# Designing a minibinder for a GIL1/IRKI C-terminal domain protein

The target is a GIL1/IRKI C-terminal domain-containing protein from Magnoliopsida.

Target sequence: MSHVRESSKLFTSLLLTLMRAARWDISAAVRSIEAATASGNENFTSATTSIVSTHHAKYALESYISRKIFQGFDHETFYMDGSLSLLINPDQFRRDCFTQFRDMKAMDPVELLGILPTCTFGKFCSKKYLAIVHPKMEESLFGELEQRRQVLAGNHPRSQFYGEFLGLAKAIWLLHLLAFSLDPAPCQFEASRGAEFHPQYMESVVKFSEGRPPGGQIVGFPVSPGFKLGNGLVIKARVYLVSRT

Starting minibinder: PSVDGIVSLFRVIRGSENEDEYQDGIDEISLPDLSRLVALVARLKREGASRREMLRRIREVLEEARRRQ

The two are predicted to dock like this:
């Protein structure tokens, strides 16, 4: 999980920096993302009515990326086609997950997809790239839609940016393989917008000088999911806290 | 600064002991200082500088930029 968090933060910072260099209105971009992604049915959000700080924008973007790349994580195949069900042959499925995890851990994802562009991991990368990198985003950042066209055609771009995306995608794919190699598989959970802060299950992405949030803080938005393991160990969800007032 | 230049900068800081500090510094600097940093990394790579030397120089630029603010 630590590697996934590091990969998520780095890719988010990279994307934010590219947006700044392209002279994006970061506040408008964050408001658009928040309106499009989930809690858009809320009467209002702090992002709808407030000036978006650099910290807010960074974590909102990380939240967006996390939501897209973790979508489907709770399913044993990540909803990729052609996999056996745990219900049919569960011990073999778990062994296959661990075997693939071990084999892929050592692989360079750029090299792998150069040889096998349509393997299951390759299809996962294509699906997630298209979900994360909106056409307006690609057009604005790169001046064209060539990477998107390559991905839609079943290919994988050779750009340095796509290579960084593959680093993130590999980290998530490996985490998923490891999770479903376990019996029982970890239970994914996400903090709800508006929920009270629960330090057993959540950690704040913004640090407080007293080591805990002030009273009256609630979840403004989730940043990354948490996991409850079969042994009762909790990997805390990451949240961006806001004041009720 | 070019897209590939910015990506190269992030590839240098990836996995460093103080990765979060480098990220925070990059998030805070002005676009001219970002362009200077990207240009510095490109020059150091052409000169064959080690990753450790590039990280040291990046830190120096980020610290100087912070002092000007």
């Amino acid at each position: 999980m630590s590697h996934v968090r590091e990969s998520s933060k780095l890719f988010t910072s990279l994307l934010l920096t590219l947006m700044r260099a392209a002279r994006w209105d970061i506040s408008a971009a964050v408001r658009s993302i928040e309106a499009a992604t989930a809690s858009g049915n809320e009467n209002f959000t702090s992002a709808t009515t407030s000036i978006v700080s650099t910290h807010h924008a960074k974590y909102a973007l990380e939240s967006y990326i996390s939501r897209k790349i973790f979508q489907g994580f709770d399913h044993e195949t990540f909803y990729m086609d052609g996999s056996l069900s745990l219900l049919i042959n569960p011990d073999q499925f778990r062994r296959d997950c661990f075997t693939q995890f071990r084999d892929m851990k050592a692989m360079d994802p750029v090299e792998l997809l150069g040889i096998l562009p349509t393997c299951t991991f390759g299809k996962f990368c294509s699906k997630k790239y298209l979900a994360i990198v909106h056409p307006k985003m690609e057009e604005s950042l790169f001046g064209e839609l060539e990477q998107r066209r390559q991905v839609l055609a079943g290919n994988h771009p050779r750009s340095q940016f796509y290579g960084e995306f593959l680093g993130l995608a590999k980290a998530i794919w490996l985490l998923h393989l490891l999770a479903f190699s376990l019996d029982p598989a970890p239970c994914q959970f996400e903090a709800s917008r508006g929920a009270e802060f629960h330090p057993q299950y959540m950690e704040s992405v913004v640090k407080f000088s007293e080591g805990r949030p002030p009273g009256g803080q609630i979840v403004g938005f989730p940043v990354s999911p948490g996991f409850k393991l079969g042994n009762g160990l909790v990997i805390k969800a990451r949240v961006y806290l806001v004041s009720r007032t | 600064p070019s897209v590939d230049g910015i990506v190269s900068l992030f590839r240098v800081i990836r996995g460093s002991e103080n990765e979060d500090e480098y990220q925070d510094g990059i998030d805070e600097i002005s676009l001219p200082d970002l362009s200077r940093l990207v240009a510095l990394v490109a020059r150091l790579k052409r000169e064959g500088a080690s990753r450790r030397e590039m990280l040291r120089r990046i830190r120096e630029v980020l610290e100087e930029a912070r002092r000007r603010q």

Every structure and binding outcome here comes from prediction, and none has been measured.

## The binder's first three helices

Problem: Trial 1 makes the replacements p.Asp4Lys in binder helix 1 and p.Leu31Ile in helix 3. How does the variant compare with the parent sequence, the best design so far?

Solution: It is predicted to be severely damaging, and the model cannot place the binder reliably. Asp4 only grazes target Gln160, while Leu31 lies against target Arg20 and Arg23. Either the reversed charge or isoleucine's earlier branching could be responsible. The parent sequence stays.

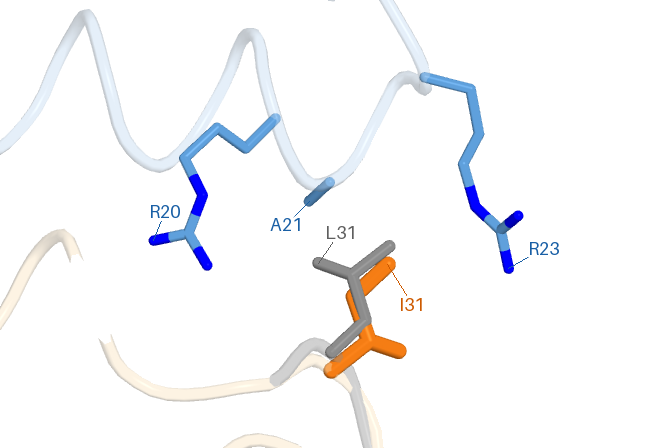
Binder p.Leu31Ile, overlaid on the parent pose near target Arg20, Ala21 and Arg23, with the old side chain gray, the new one orange and target residues blue. The close-ups each come from a single predicted structure, whose polar contacts are dashed; the text follows the consensus of the predictions, so the two can differ.

Problem: Trial 2 pairs p.Val7Tyr in helix 1 with p.Glu19Leu in helix 2. What follows?

Solution: The pair is predicted to impair binding and is dropped. Tyr7 keeps valine's contacts with target Leu14, Gln160 and Phe161 but loses Glu164, and Leu19 shifts from target Leu10 to Glu6. Despite some new packing elsewhere, binder Arg11 loses its salt bridge to target Glu164, and Val3 leaves target Phe142. The ring may displace helix 1, though neither replacement is tested alone.

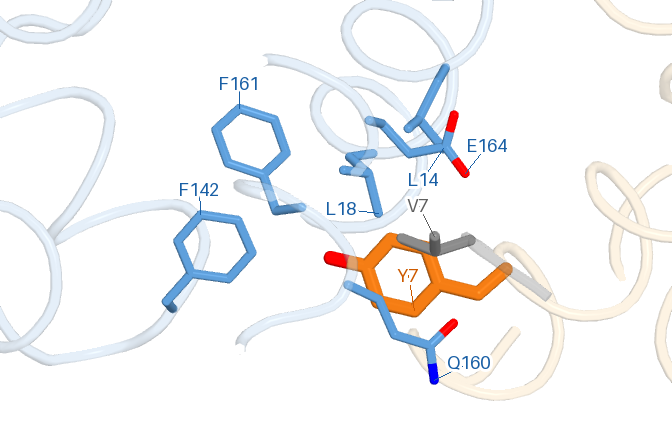
Binder p.Val7Tyr among target Leu14, Leu18, Phe142, Gln160, Phe161 and Glu164.

Problem: Trial 3 introduces p.Gln23Trp in helix 2. What does a large ring do here?

Solution: The variant is inferior by the score and is set aside. Gln23 rests against target Lys9, Leu10 and Ser13, whereas tryptophan retains only Leu10. Binder Phe10 and Ile13 also lose target Leu10, and Val7 loses target Phe161, suggesting that the bulk disturbs neighboring packing.

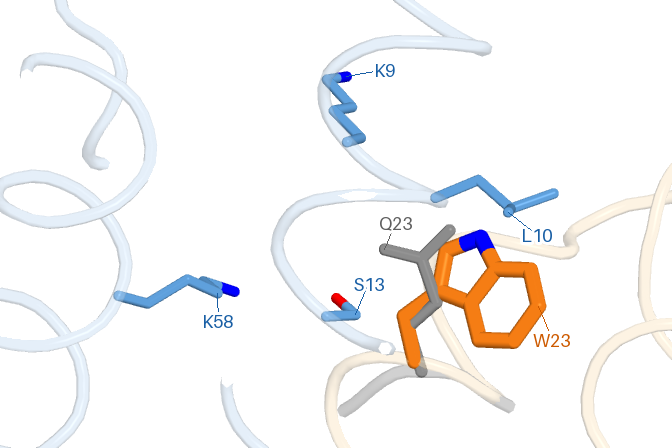
Binder p.Gln23Trp beside target Lys9, Leu10, Ser13 and Lys58.

## Helix 1 and the stretch leading into helix 3

Problem: Trial 4 combines p.Asp4Glu with p.Ile29His, in the loop after helix 2. How do they fare?

Solution: They are predicted to be strongly deleterious and are discarded, with no dependable complex emerging. Position 4, at the fringe by target Gln160, keeps its charge. Ile29 hydrogen-bonds to target Arg20 through its backbone, so histidine could matter by reshaping the loop, but the blame cannot be assigned.

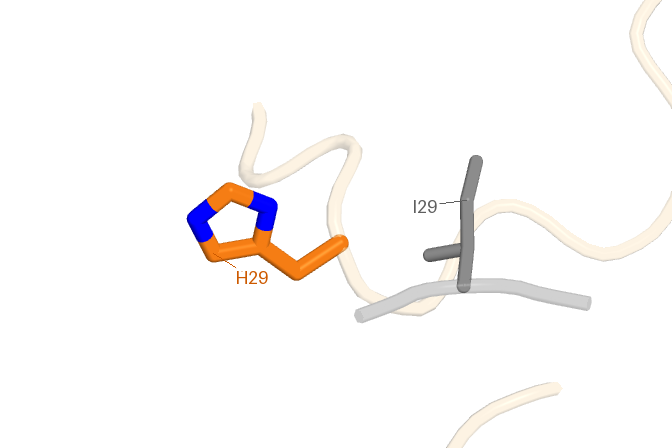
Binder p.Ile29His overlaid on the parent pose, with no target residue near enough to draw.

Problem: Trial 5 places p.Ser8Arg and p.Phe10Ile in helix 1. What should we expect?

Solution: The variant is much less likely to bind, by the model, and is not kept. Its placement becomes uncertain. Ser8 just brushes target Gln160, but Phe10 spreads across target Leu10, Ser13, Leu14 and Thr17. Isoleucine probably covers less of that surface, although the long, charged arginine may also contribute.

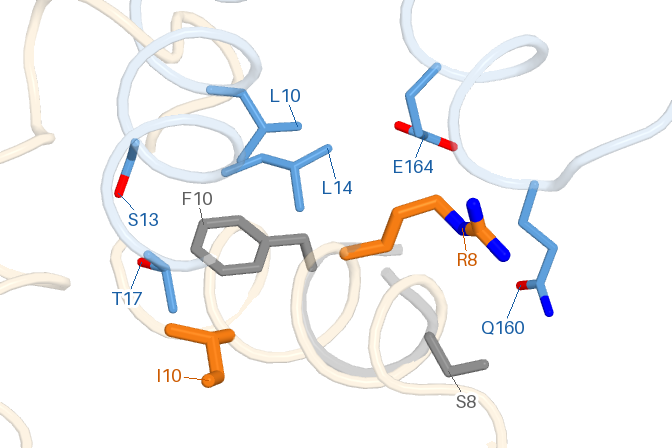
Binder p.Phe10Ile and p.Ser8Arg overlaid on the parent pose, near target Leu10, Ser13, Leu14, Thr17, Gln160 and Glu164.

Problem: Trial 6 adds acids in helices 1 and 3, through p.Val3Glu and p.Leu31Glu. How does the target respond?

Solution: The pair is predicted to impair binding severely and is dropped, yielding no trustworthy arrangement. Val3 sits on target Leu18 and Phe142, a greasy patch where a charge would be costly to bury. Glu31 might seem suited to target Arg20 and Arg23, but leucine may be using their hydrocarbon stems. Either replacement could be at fault.

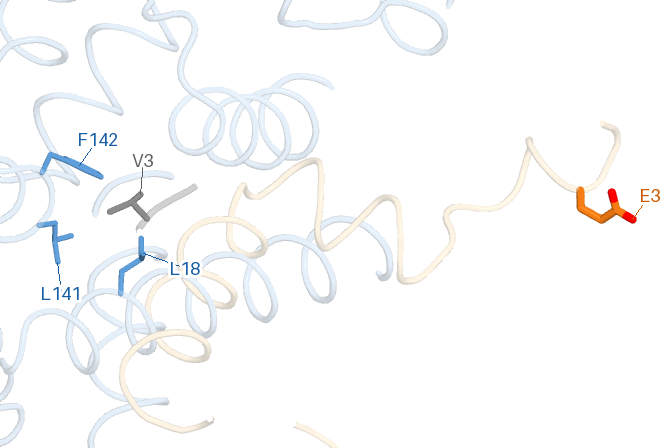
Binder p.Val3Glu overlaid on the parent pose, near target Leu18, Leu141 and Phe142.

Problem: Trial 7 removes a single carbon from the loop with p.Ile29Val. Does it matter?

Solution: It is predicted to be highly damaging, and the parent sequence stands. The binder no longer docks convincingly. The contacts do not explain this, since valine could make the same backbone hydrogen bond to target Arg20. Perhaps isoleucine's size and shape hold the loop in position.

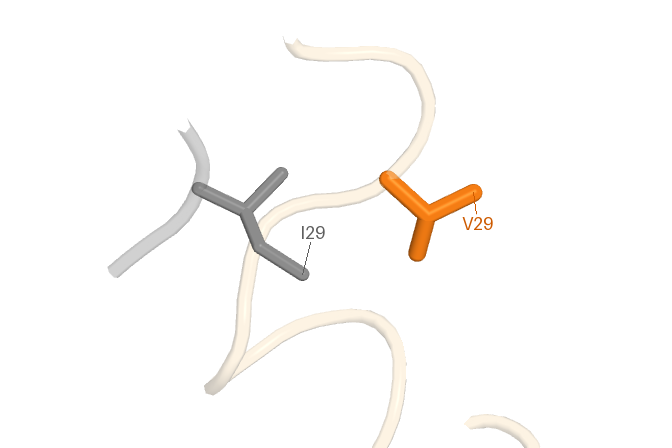
Binder p.Ile29Val overlaid on the parent pose, with no target residue within drawing range.

## Positions across the four helices

Problem: Trial 8 tries p.Asp4His with p.Gln23Ser. What happens?

Solution: The variant is far inferior by the score, has no reliable binding geometry, and is discarded. Serine may be too short to span target Lys9, Leu10 and Ser13 as glutamine does. Histidine also removes a charge near target Gln160, and the two effects cannot be separated.

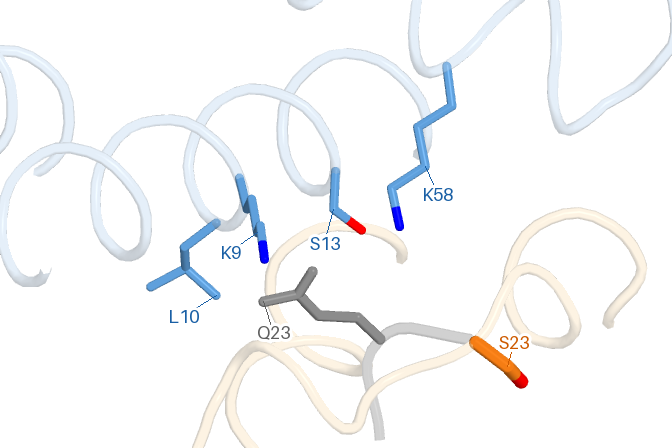
Binder p.Gln23Ser overlaid on the parent pose, near target Lys9, Leu10, Ser13 and Lys58.

Problem: Trial 9 makes p.Leu31Tyr alone. How does an aromatic side chain compare with leucine?

Solution: It is predicted to be deleterious and is not kept. Tyrosine retains target Arg23 but trades Arg20 for Ala21, and binder Glu19 slips off target Leu10. Leucine's shape appears to fit better against the arginines.

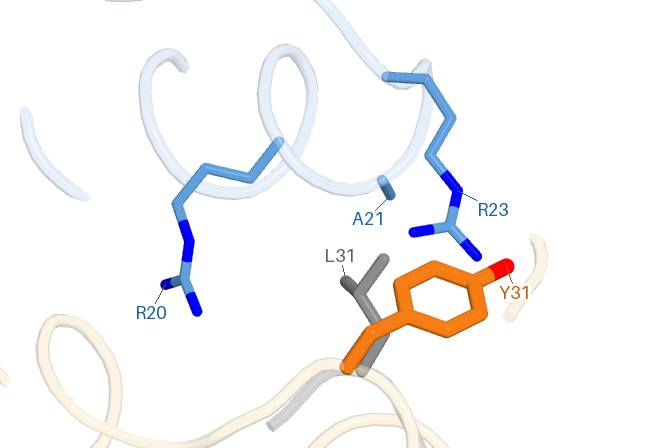
Binder p.Leu31Tyr beside target Arg20, Ala21 and Arg23.

Problem: Trial 10 moves to helix 4 with p.Val61Phe. What is its effect?

Solution: It is predicted to be advantageous and enters the parent sequence. Neither valine nor phenylalanine touches the target consistently, so the contacts offer no explanation. The larger side chain may improve the binder's own packing.

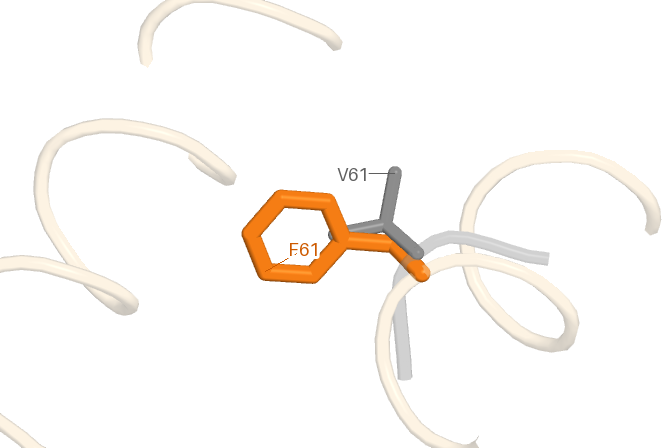
Binder p.Val61Phe, with no target residue close enough to show.

## Helices 1 and 2 and the loop between them

Problem: Trial 11 introduces p.Asp27Leu in helix 2. What comes of exchanging an acid for a hydrophobic residue?

Solution: Here it is predicted to be strongly deleterious and is set aside, leaving the binder without a credible position. Asp27 hydrogen-bonds to target Ser13 and forms a salt bridge with target Lys58, while its backbone bonds to target Arg20. Leucine cannot supply those side-chain interactions, and in this sequence nothing seems to compensate.

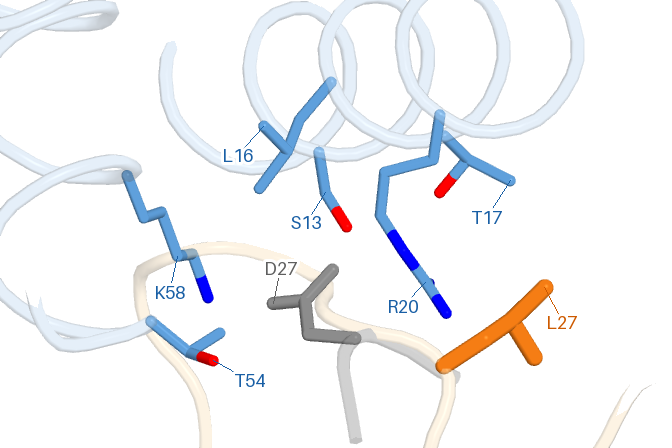
Binder p.Asp27Leu overlaid on the parent pose, near target Ser13, Leu16, Thr17, Arg20, Thr54 and Lys58.

Problem: Trial 12 combines p.Asp4Asn with p.Arg14Asn, in the loop after helix 1. How do two neutral amides fare?

Solution: The variant is far less likely to bind, by the model, and is dropped, with no convincing complex. Arg14 lies against target Leu10 and forms a salt bridge with target Glu164, and asparagine lacks both its reach and its charge. Yet Asp4, now resting on target Gln160, may matter too: every variant replacing it has fared very poorly, always alongside another replacement.

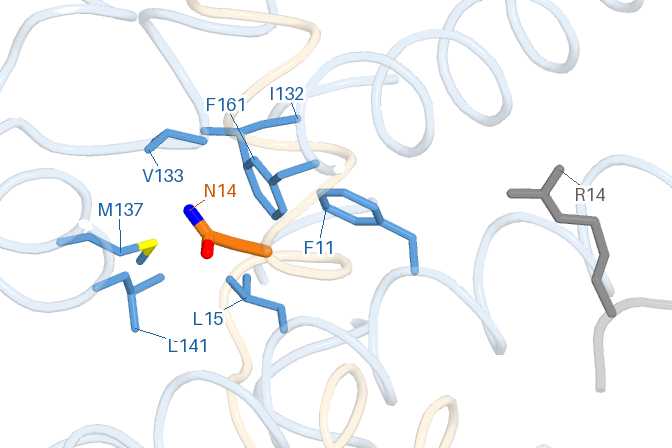
Binder p.Arg14Asn overlaid on the parent pose, with target Phe11, Leu15, Ile132, Val133, Met137, Leu141 and Phe161.

Problem: Trial 13 adds a hydroxyl through p.Phe10Tyr. What does it change?

Solution: It is predicted to be neutral, so the parent sequence keeps phenylalanine. Tyrosine preserves the packing on target Leu10, Ser13, Leu14 and Thr17 and adds hydrogen bonds to Thr17 and to the side chain and backbone of Ser13. These may only repay the cost of taking the hydroxyl out of water.

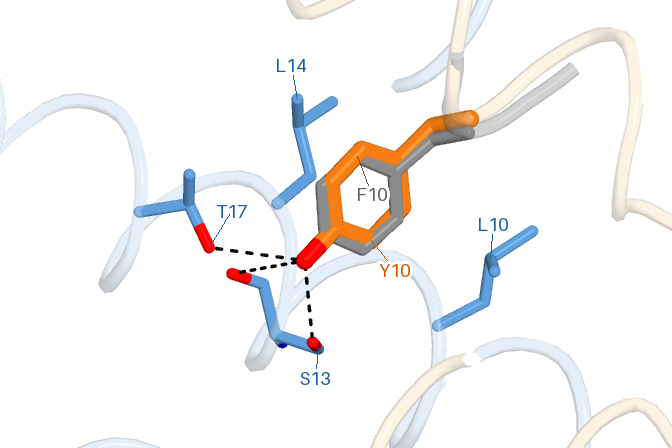
Binder p.Phe10Tyr against target Leu10, Ser13, Leu14 and Thr17.

Problem: Trial 14 joins p.Phe10Ile to p.Glu19Pro. What is the result?

Solution: The pair is predicted to be severely damaging and is discarded. Ile10 holds target Leu10 and Leu14 but loses Ser13 and Thr17. Pro19 gives up glutamate's faint touch on target Glu6 and Leu10, and may distort helix 2. Binder Ile13 and Gln23 also leave target Leu10. Both trials with Ile10 suggest a need for the ring, though neither isolates it.

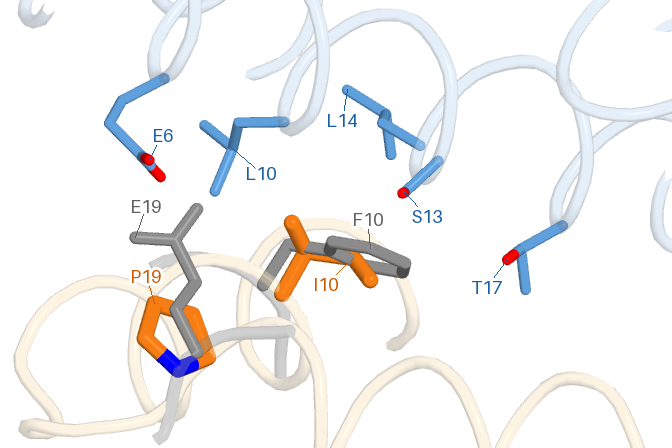
Binder p.Phe10Ile and p.Glu19Pro, near target Glu6, Leu10, Ser13, Leu14 and Thr17.

Problem: Trial 15 makes p.Gln23Leu and p.Asp27Leu, one helical turn apart. How do they behave together?

Solution: They are predicted to improve binding, and both join the parent sequence. Leu23 covers target Leu10 and Ser13, as glutamine did. Leu27 gives up the bonds to target Ser13 and Lys58, keeps the backbone bond to Arg20, and gains packing on Leu16. Binder Phe10 and Ile13 lose target Leu10.

Leu27 fared very poorly alone in the same parent sequence, so its effect depends on position 23. The two leucines plausibly form a continuous hydrophobic strip that offsets the lost polar bonds.

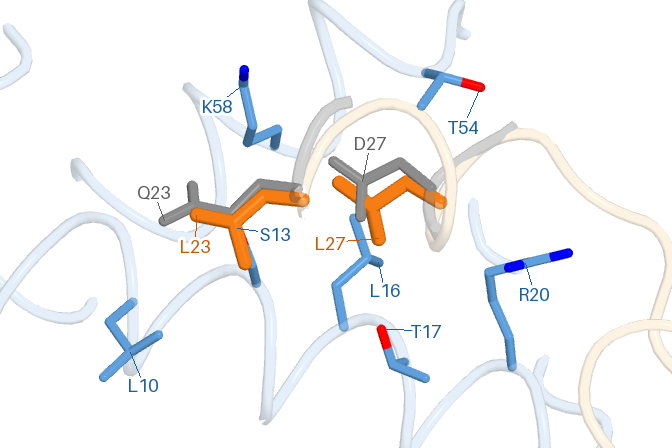
Binder p.Asp27Leu and p.Gln23Leu, facing target Leu10, Ser13, Leu16, Thr17, Arg20, Thr54 and Lys58.

Problem: Trial 16 pairs p.Phe10Tyr with p.Glu19Met. Where does that leave the design?

Solution: The variant is superior by the score and becomes the parent sequence. Tyr10 regains target Leu10 and hydrogen-bonds to Ser13 and Thr17. Met19 settles against target Glu6 and Leu10, which glutamate only skimmed, and removes a possible repulsion with Glu6. Tyrosine was neutral in an earlier background, so the gain could come from methionine, the combination, or the new surroundings.

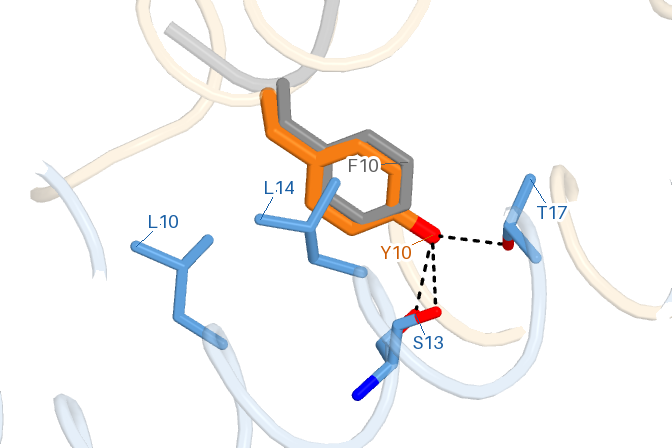
Binder p.Phe10Tyr beside target Leu10, Ser13, Leu14 and Thr17.

Problem: Trial 17 makes p.Ile6Glu in helix 1. How does a charge fare here?

Solution: It is predicted to impair binding greatly and is not kept. Ile6 nestles against target Thr17 and Leu18. Glutamate retains only Leu18, and binder Leu23 loses target Leu10. A carboxylate is probably costly on this largely nonpolar surface.

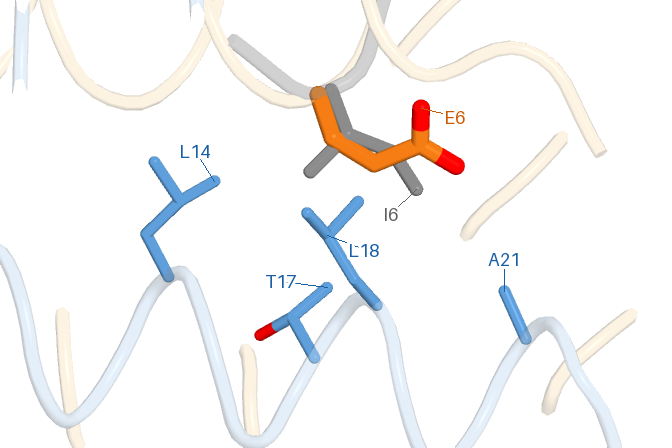
Binder p.Ile6Glu near target Leu14, Thr17, Leu18 and Ala21.

## The interface as a whole

The best design, from trial 16, carries p.Phe10Tyr, p.Glu19Met, p.Gln23Leu, p.Asp27Leu and p.Val61Phe. It is far superior to the starting design by the score, and its interface is predicted with confidence.

Final minibinder: PSVDGIVSLYRVIRGSENMDEYLDGILEISLPDLSRLVALVARLKREGASRREMLRRIREFLEEARRRQ

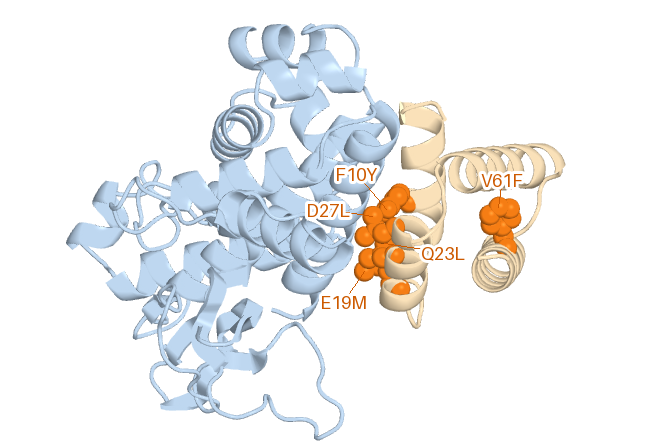
The whole final complex, with the target pale blue, the binder pale orange, and side chains that differ from the start as orange spheres.

The predictions favor compact hydrophobic residues along binder helix 1, with Val3, Ile6 and Val7 covering target Leu14, Leu18, Phe142 and Phe161. They favor an aromatic ring at binder position 10, where tyrosine also bonds to target Ser13 and Thr17. On helix 2, they favor Leu23 and Leu27 together, over target Leu10, Ser13 and Leu16, with flexible Met19 reaching target Glu6 and Leu10.

Around this center, the modelled binder keeps complementary charges: Arg11 and Arg14 meet target Glu164, Asp20 meets target Lys9, and Asp24 meets target Lys58. Target Arg20 is held by the backbones of binder residues 26, 27 and 29 and the side chain of Leu31. Ile29 and Phe61 are also preferred, possibly for supporting the binder's shape.

The predictions argue against glutamate at binder position 6, tryptophan at 23, valine at 29, tyrosine at 31, and Leu27 while position 23 remains glutamine. Less certainly, because the evidence comes from paired replacements, they discourage a charge at 3, bulk at 7, isoleucine at 10, proline at 19, and replacing Asp4 or Arg14.